# Replacements in an antibody Fv designed against a TumE family protein

The target was a bacterial toxin-antitoxin system TumE family protein.

Target sequence: MLILKLLSDADFIVSYEVHDYRQWDRGFYYNIRIVFIDSSMLIAREYIDEPQRDYSFHWQNSDNKLLKRWDNAPHYRELMTFPYHMHMESWVIESMVVSLEDVLTQIEGILKDKKS

Starting binder (VH and VL, each numbered sequentially): VH: DVQLQESGPSLVKPSQTLSLTCSVTGDSIINFDLSWIRKFPGNRLEYMGYVIFGRHIFYNPSLKSRISITRDTSKNQYYLDLNSVTTEDTATYYCANDETGYWGQGTLVTVSA VL: DIVLTQSPATLSVTPGNSVSLSCRASQSVDNTLHWYQQKSHESPRLLIKFANQRASGIPSRFSGSGSGTDFTLSINSVETEDFGMYFCQQRLRLPATFGGGTKLEIK

Predicted starting complex, target first:
Amino acid sequence: MLILKLLSDADFIVSYEVHDYRQWDRGFYYNIRIVFIDSSMLIAREYIDEPQRDYSFHWQNSDNKLLKRWDNAPHYRELMTFPYHMHMESWVIESMVVSLEDVLTQIEGILKDKKS
Amino acid sequence: DVQLQESGPSLVKPSQTLSLTCSVTGDSIINFDLSWIRKFPGNRLEYMGYVIFGRHIFYNPSLKSRISITRDTSKNQYYLDLNSVTTEDTATYYCANDETGYWGQGTLVTVSA
Amino acid sequence: DIVLTQSPATLSVTPGNSVSLSCRASQSVDNTLHWYQQKSHESPRLLIKFANQRASGIPSRFSGSGSGTDFTLSINSVETEDFGMYFCQQRLRLPATFGGGTKLEIK
Repeated sequence: MLILKLLSDADFIVSYEVHDYRQWDRGFYYNIRIVFIDSSMLIAREYIDEPQRDYSFHWQNSDNKLLKRWDNAPHYRELMTFPYHMHMESWVIESMVVSLEDVLTQIEGILKDKKS
Repeated sequence: DVQLQESGPSLVKPSQTLSLTCSVTGDSIINFDLSWIRKFPGNRLEYMGYVIFGRHIFYNPSLKSRISITRDTSKNQYYLDLNSVTTEDTATYYCANDETGYWGQGTLVTVSA
Repeated sequence: DIVLTQSPATLSVTPGNSVSLSCRASQSVDNTLHWYQQKSHESPRLLIKFANQRASGIPSRFSGSGSGTDFTLSINSVETEDFGMYFCQQRLRLPATFGGGTKLEIK
């Protein structure tokens, strides 16, 4: 999987664990847990069955409390207040297509800003 | 901390519908990965169907005309219906979280007249 | 369907000795092959995921290897609690399938 190379190359990622991976003619599903250098964790799920795409990227601290979440589930769009409250200017979930790479880039930026 | 518990009848007559419940505690089923698995006499294991991302359902093609998997997120439960059963559907039925490798205790269902 | 063929069907071993169990897939499953243990009157327990990754809480005497079509579960220095059935499983391709099992028994 190309995504595993991204995870292995990132200096802000300590470890990752693949919990599920399945594939079929029109798509795939993965469930991956990614641990960052501040001990926070991203639970990353992505489901593709062309043309349908669903995702949930759930970022939480070491106490399992939500820091920010990106997903495209219809009934959650109006109720996605947690990412908004945890990150000022984080209202991007409903106005943009979000990839795991985009999410990792945002998390990297947040983690490296805290070093200052 | 995720626990799974199967429940339902232990005896079902041929041609009836077998209905089972999987109760999940310790996590929400909104995005849960769940499988229904049965073990026949003679120790053969068969995946019946599974739920990916809490809501995308895949059925074993051998059962596709007879099987239905549904859920109730307010009760944190999954349901299995298997229609038109025969004695060959006698098995121990499990629900499992494939992500963690935790299975329920299983429930034996016997199909006989 | 992907057929998983396990051998041997039964393996007799004296505690303290090491064993290897084989699982062969009819088609490549890449590294997406899992191993379960099931003791009498218990539910299956995940041992190894993705060919070579021990599940949480599994002793280091269990290890897995292989990729593609040929996979091995190794138990170094078998303990008395290790006796029971061992199944390989794939769920990369629909329908997910199990092997027929290997019974590990005391010699």

All structures and effects on binding were computed predictions, not measurements.

## 1. VH Y50L/VL F50Y

VH Y50 rested against target R22, and VL F50 against target V18 and D20. The double mutant was classified as affinity-neutral in the prediction and was set aside. VH L50 still met R22 and VL Y50 kept only V18, while VH E99 lost several polar contacts. Neither original ring appeared essential.

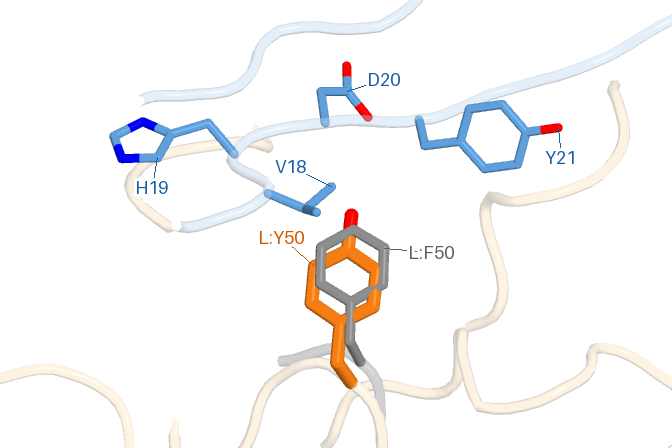
VL F50Y, with the old side chain gray, the new one orange and target V18, H19, D20 and Y21 blue. In every panel, a dashed line is a polar contact in that particular model; a bond that most other predictions lack is treated as absent in the text.

## 2. VH E99A

VH E99 formed hydrogen bonds with target H19 and N31 and salt bridges with R33 and R45. The E99A variant was predicted to gain affinity and became the running best. Alanine lay against target D20, VH D33 paired with R45, and VH T100 reached H19. Burying a glutamate near the acidic D20 may have cost more than its polar contacts repaid.

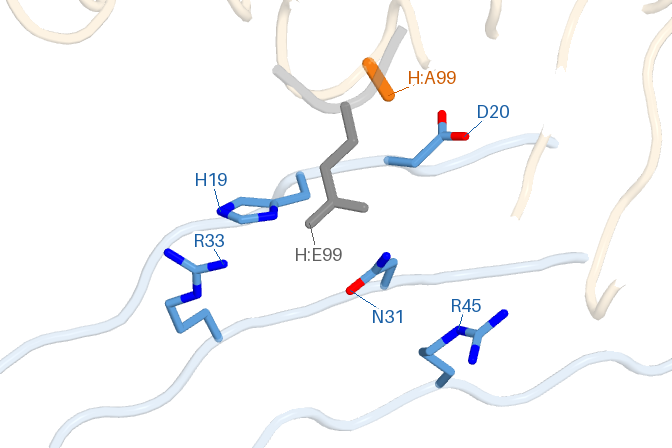
VH E99A with target H19, D20, N31, R33 and R45.

## 3. VH I29V

VH I29 had no persistent contact with the target. I29V was expected to leave the Fv binding about as tightly, and it was not kept. Valine made no lasting contact either, so the missing methyl group probably mattered little.

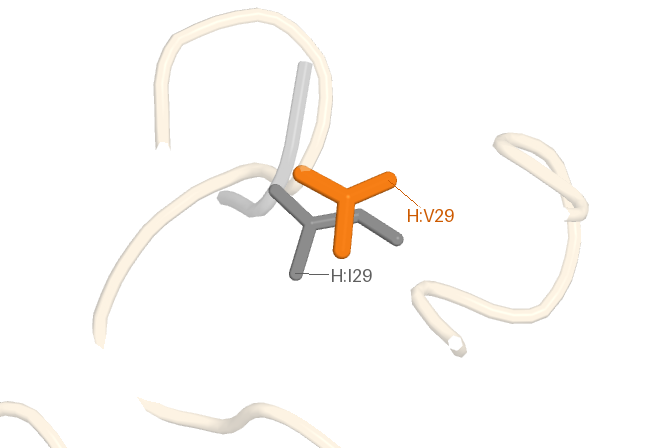
VH I29V, with no target residue near enough to draw.

## 4. VH F53M/R55D

VH F53 lay across target Y29, R45, E46, Y47 and D54 to S56, while VH R55 paired with D54 and touched P74. The predicted effect on binding, judged against the running best, was neutral, and neither replacement was retained. Methionine still covered Y29, R45, D54 and Y55, suggesting that a flexible hydrophobic side chain could stand in for the ring. The aspartate was tolerated despite facing the like charge of D54.

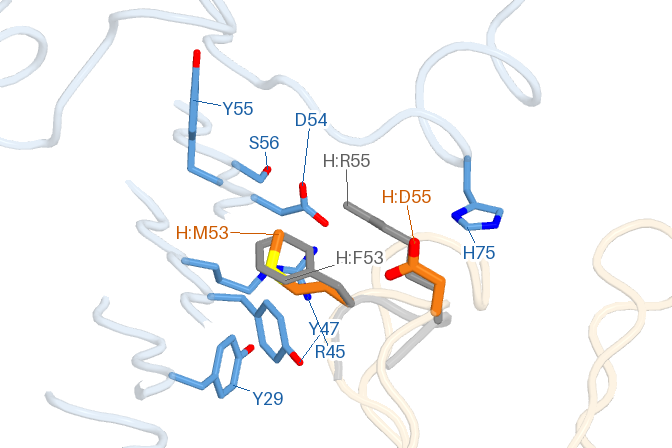
VH F53M/R55D with target Y29, R45, Y47, D54 and Y55.

## 5. VH F32Y

VH F32 only grazed target R45. In the model, F32Y left binding essentially as it was, and the running best stood. Tyrosine had no stable target contact, so its hydroxyl apparently found no useful partner.

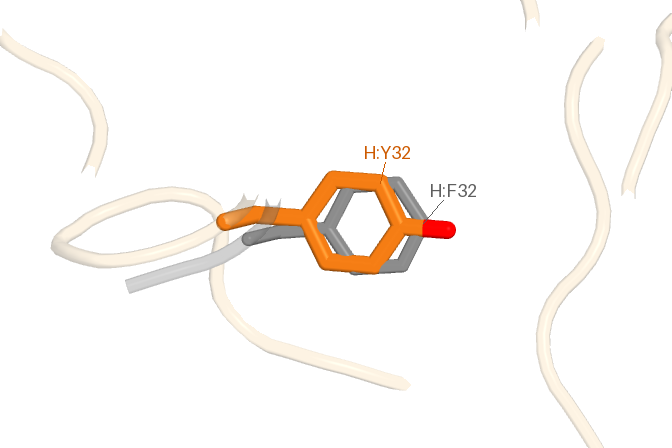
VH F32Y, with no target residue within drawing distance.

## 6. VH S35L

VH S35 made no sustained target contact. The S35L mutant was classified as affinity-reducing in the prediction and was dropped. Leucine did not engage the target either, but VH A99 lost target D20, VH T100 lost H19, and VH D98 came near the like-charged D20. The added bulk may have displaced CDR-H3.

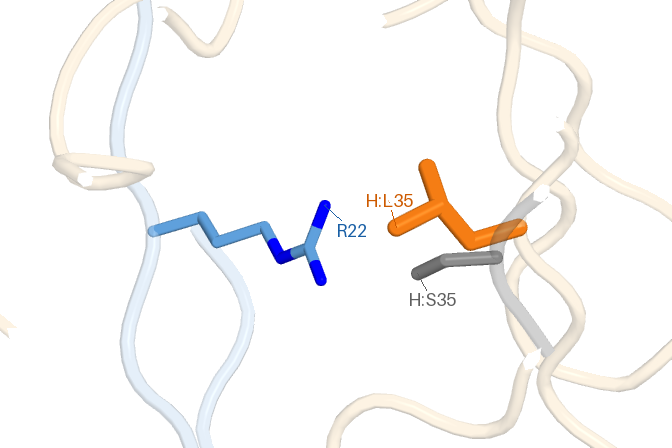
VH S35L with target R22.

## 7. VH A99H/VL L92S

VH A99 touched target D20; VL L92 lay against target Y21 and Q23 and shared a backbone hydrogen bond with Q23. The variant was predicted to lose affinity and was discarded. Histidine met H19 instead of D20, and serine kept Y21 and the backbone bond but lost the packing against Q23. Crowding at VH 99, reduced hydrophobic cover at VL 92, or both could have been responsible.

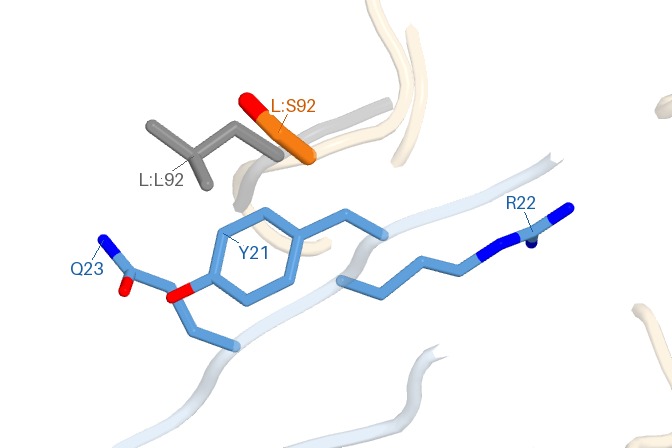
VL L92S with target Y21, R22 and Q23.

## 8. VH H56I/D98V

VH H56 leaned on target Y47 and hydrogen-bonded to D54, while VH D98 brushed R22. The pair was expected to leave the Fv binding less tightly and was not adopted. Isoleucine touched target Y47 and D54 but could not form the hydrogen bond, and valine settled against D20. Both put nonpolar groups beside target carboxylates, so either might have carried the cost.

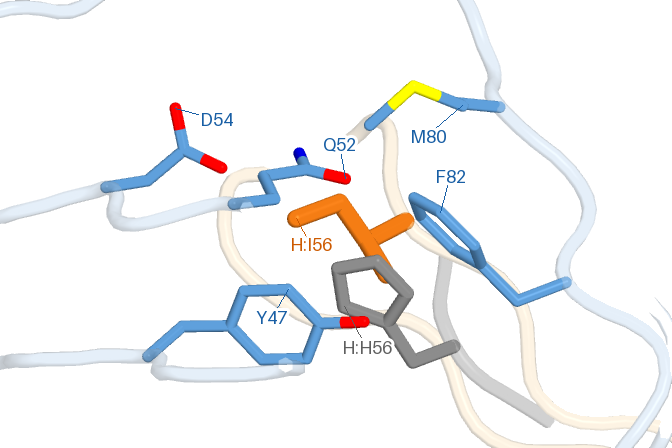
VH H56I with target Y47, Q52 and D54.

## 9. VH I52G/VL L94W

VH I52 sat against target Y29 and Y47, whereas VL L94 had no regular partner on the target. The computed effect on binding was a large reduction, and the running best was unchanged. Glycine lost both tyrosines, tryptophan scarcely reached target Q23, and the VH R55 salt bridge disappeared. Lost packing and a looser CDR-H2 were plausible causes, although the tryptophan could not be ruled out.

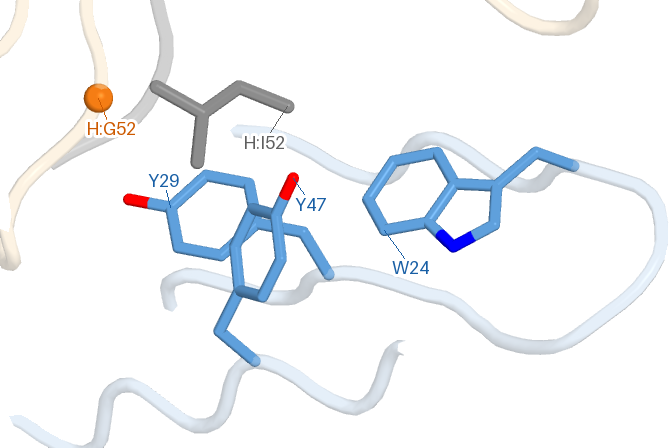
VH I52G with target W24, Y29 and Y47.

## 10. VH F32D/VL F50E

VH F32 made marginal contact with target R45, and VL F50 rested on target V18. Together, the replacements strengthened predicted binding and were carried forward. VH D32 formed a salt bridge with R45, VL E50 kept V18, and VH A99 and VL R91 gained hydrogen bonds to target H19. The new charge pair offered a likely explanation, but neither replacement was tested alone.

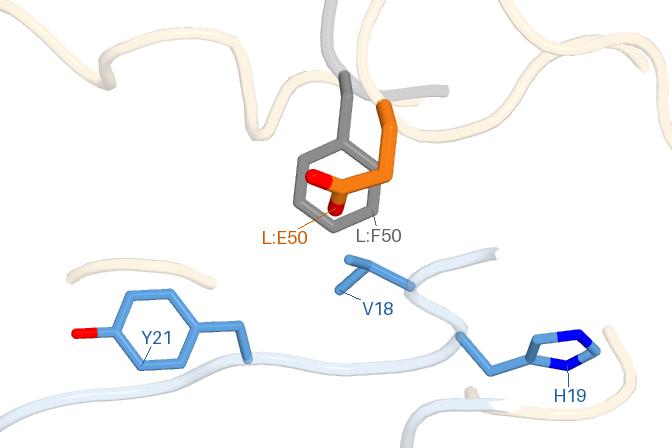
VL F50E with target V18, H19 and Y21.

## 11. VH R55I

VH R55 formed a salt bridge with target D54. The predicted classification of R55I was affinity-neutral, so arginine stayed. Isoleucine touched target P74 instead, and VH F53 reached A73. As with F53M/R55D, the salt bridge seemed dispensable.

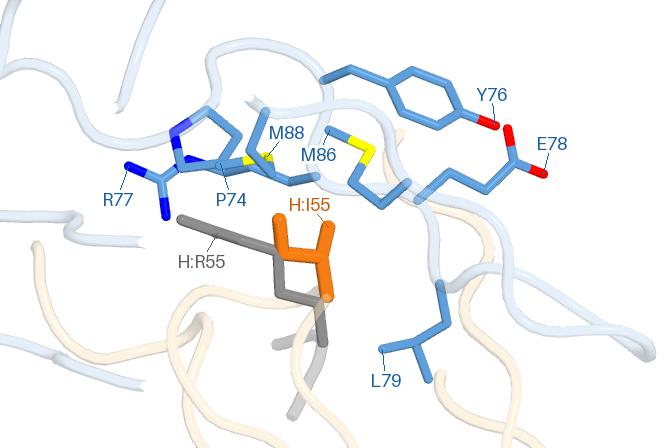
VH R55I with target P74, Y76, R77 and neighboring residues.

## 12. VH D98W

VH D98 now paired with target R22 while lying close to the like-charged D20. The D98W variant was predicted to lose much of its affinity and was rejected. Tryptophan lay against R22, but both the salt bridge and a hydrogen bond from VH Y47 to R22 were gone. A bulky, uncharged ring probably disrupted the polar network around this arginine.

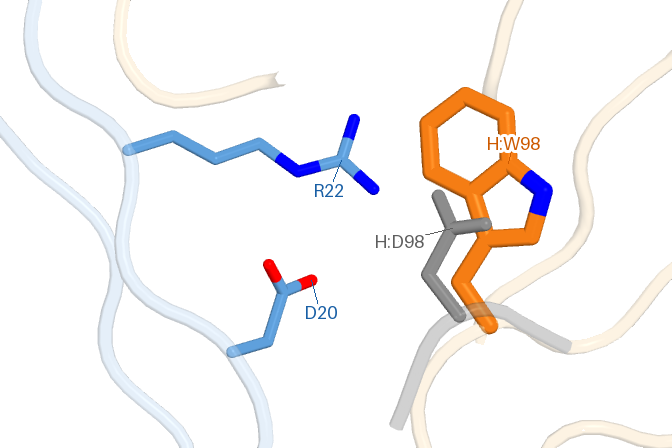
VH D98W with target D20 and R22.

## 13. VH F53D/R55Y

VH F53 covered target Y29, R45, Y47 and D54 to S56, and VH R55 bridged to D54. These replacements were expected to leave the Fv binding far less tightly and were not kept. The binder shifted: VH D53 met target Y29 and Y76, VH Y55 met H75, and VH D33 lost its bonds to Y29 and R45. Because VH 55 had tolerated other residues, a charge in place of the hydrophobic ring was the likelier cause, though it was not isolated.

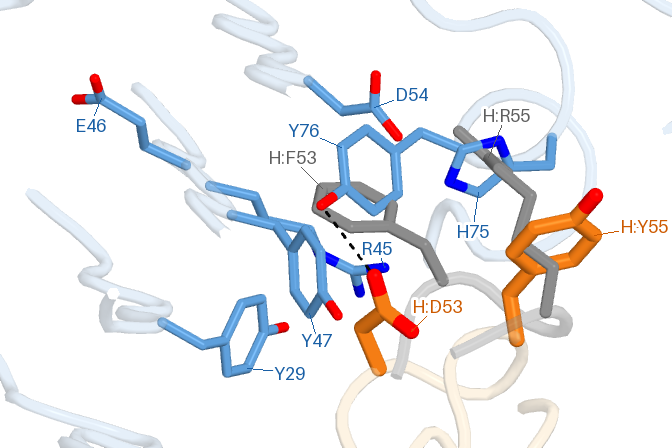
VH F53D/R55Y with target Y29, R45, Y47, D54, H75 and Y76.

## 14. VH S35D

VH S35 now lay just within reach of target R22. Judged against the running best, the modelled effect of S35D was a reduction in binding, and serine was retained. Aspartate formed a salt bridge with R22, but VH D98 lost its own, so one bridge merely replaced another. Taken with S35L, this suggested that larger side chains here disturbed CDR-H3, whether charged or not.

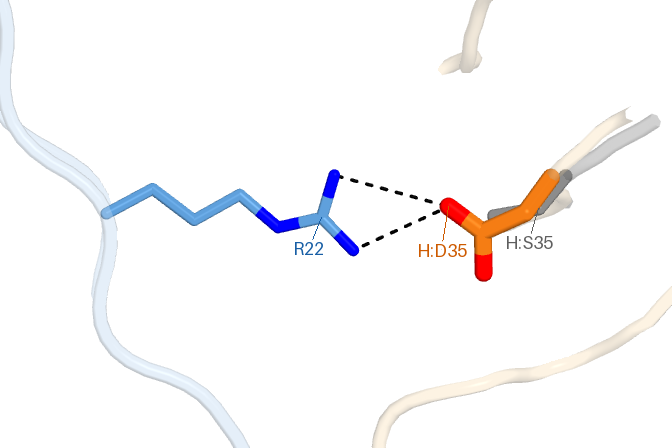
VH S35D with target R22.

## 15. VL K49R

The framework residue VL K49 formed a salt bridge with target E17. K49R strengthened predicted binding and joined the running best. Arginine kept that bridge while also touching and hydrogen-bonding to target H19. Its broader guanidinium group probably let it serve both residues at once.

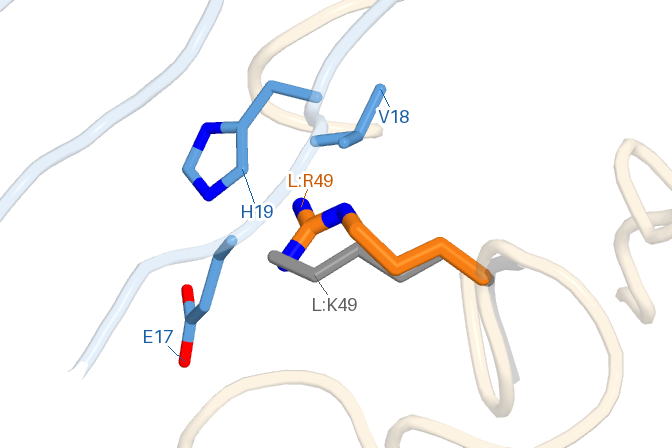
VL K49R with target E17, V18 and H19.

## 16. VH F58W

VH F58 nestled against target W24 and Y47. The F58W mutant was computed to be affinity-neutral and was left out. Tryptophan held no consistent target contact, but VL L94 came to rest on W24, which may have offset the loss.

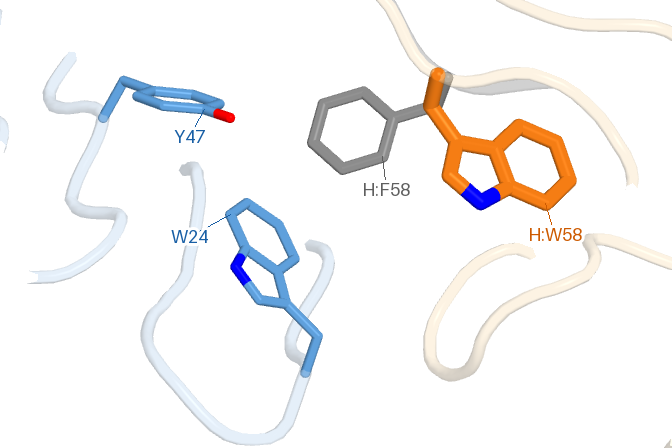
VH F58W with target W24 and Y47.

## The final design and the target's preferences

The best design combined VH F32D/E99A with VL K49R/F50E. Its predicted binding was far better than that of the starting Fv, and its interface was modelled with confidence.

Final binder: VH: DVQLQESGPSLVKPSQTLSLTCSVTGDSIINDDLSWIRKFPGNRLEYMGYVIFGRHIFYNPSLKSRISITRDTSKNQYYLDLNSVTTEDTATYYCANDATGYWGQGTLVTVSA VL: DIVLTQSPATLSVTPGNSVSLSCRASQSVDNTLHWYQQKSHESPRLLIREANQRASGIPSRFSGSGSGTDFTLSINSVETEDFGMYFCQQRLRLPATFGGGTKLEIK

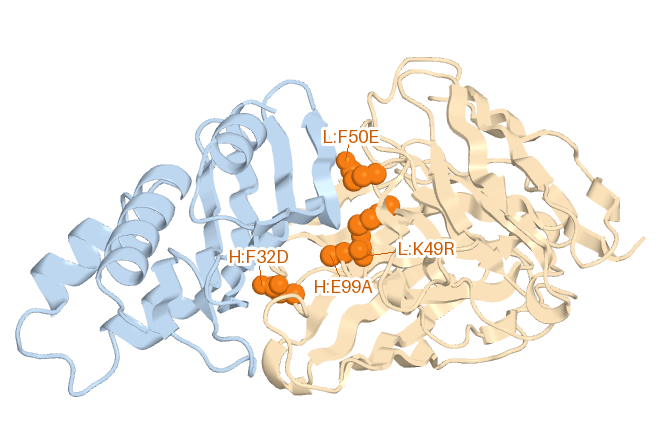
The final complex, with the target pale blue, the binder pale orange and the side chains that differ from the start as orange spheres.

The predictions favored hydrophobic cover over target Y29 and Y47, supplied by VH I52 and F53, with methionine tolerated at VH 53. They also favored acidic partners for the target's arginines: VH D32 and D33 for R45, and VH D98 for R22. Along the target strand from E17 to Q23, the preferred design used VL R49 for E17 and H19, a small VH A99 against H19, VL R91 (never varied) for D20, and VL L92 over Y21 and Q23. Support for the side chains at VH 32, 52 and 53 and VL 92, as for VL E50 and the hydrogen-bonding VH H56, came from paired replacements. VH 55 and 58 were more permissive.

The predictions argued against enlarging VH S35 or placing glutamate at VH 99 or a bulky ring at VH 98. Less directly, they disfavored glycine at VH 52 and aspartate at VH 53. A salt bridge alone did not ensure better predicted binding, particularly when it displaced an existing one.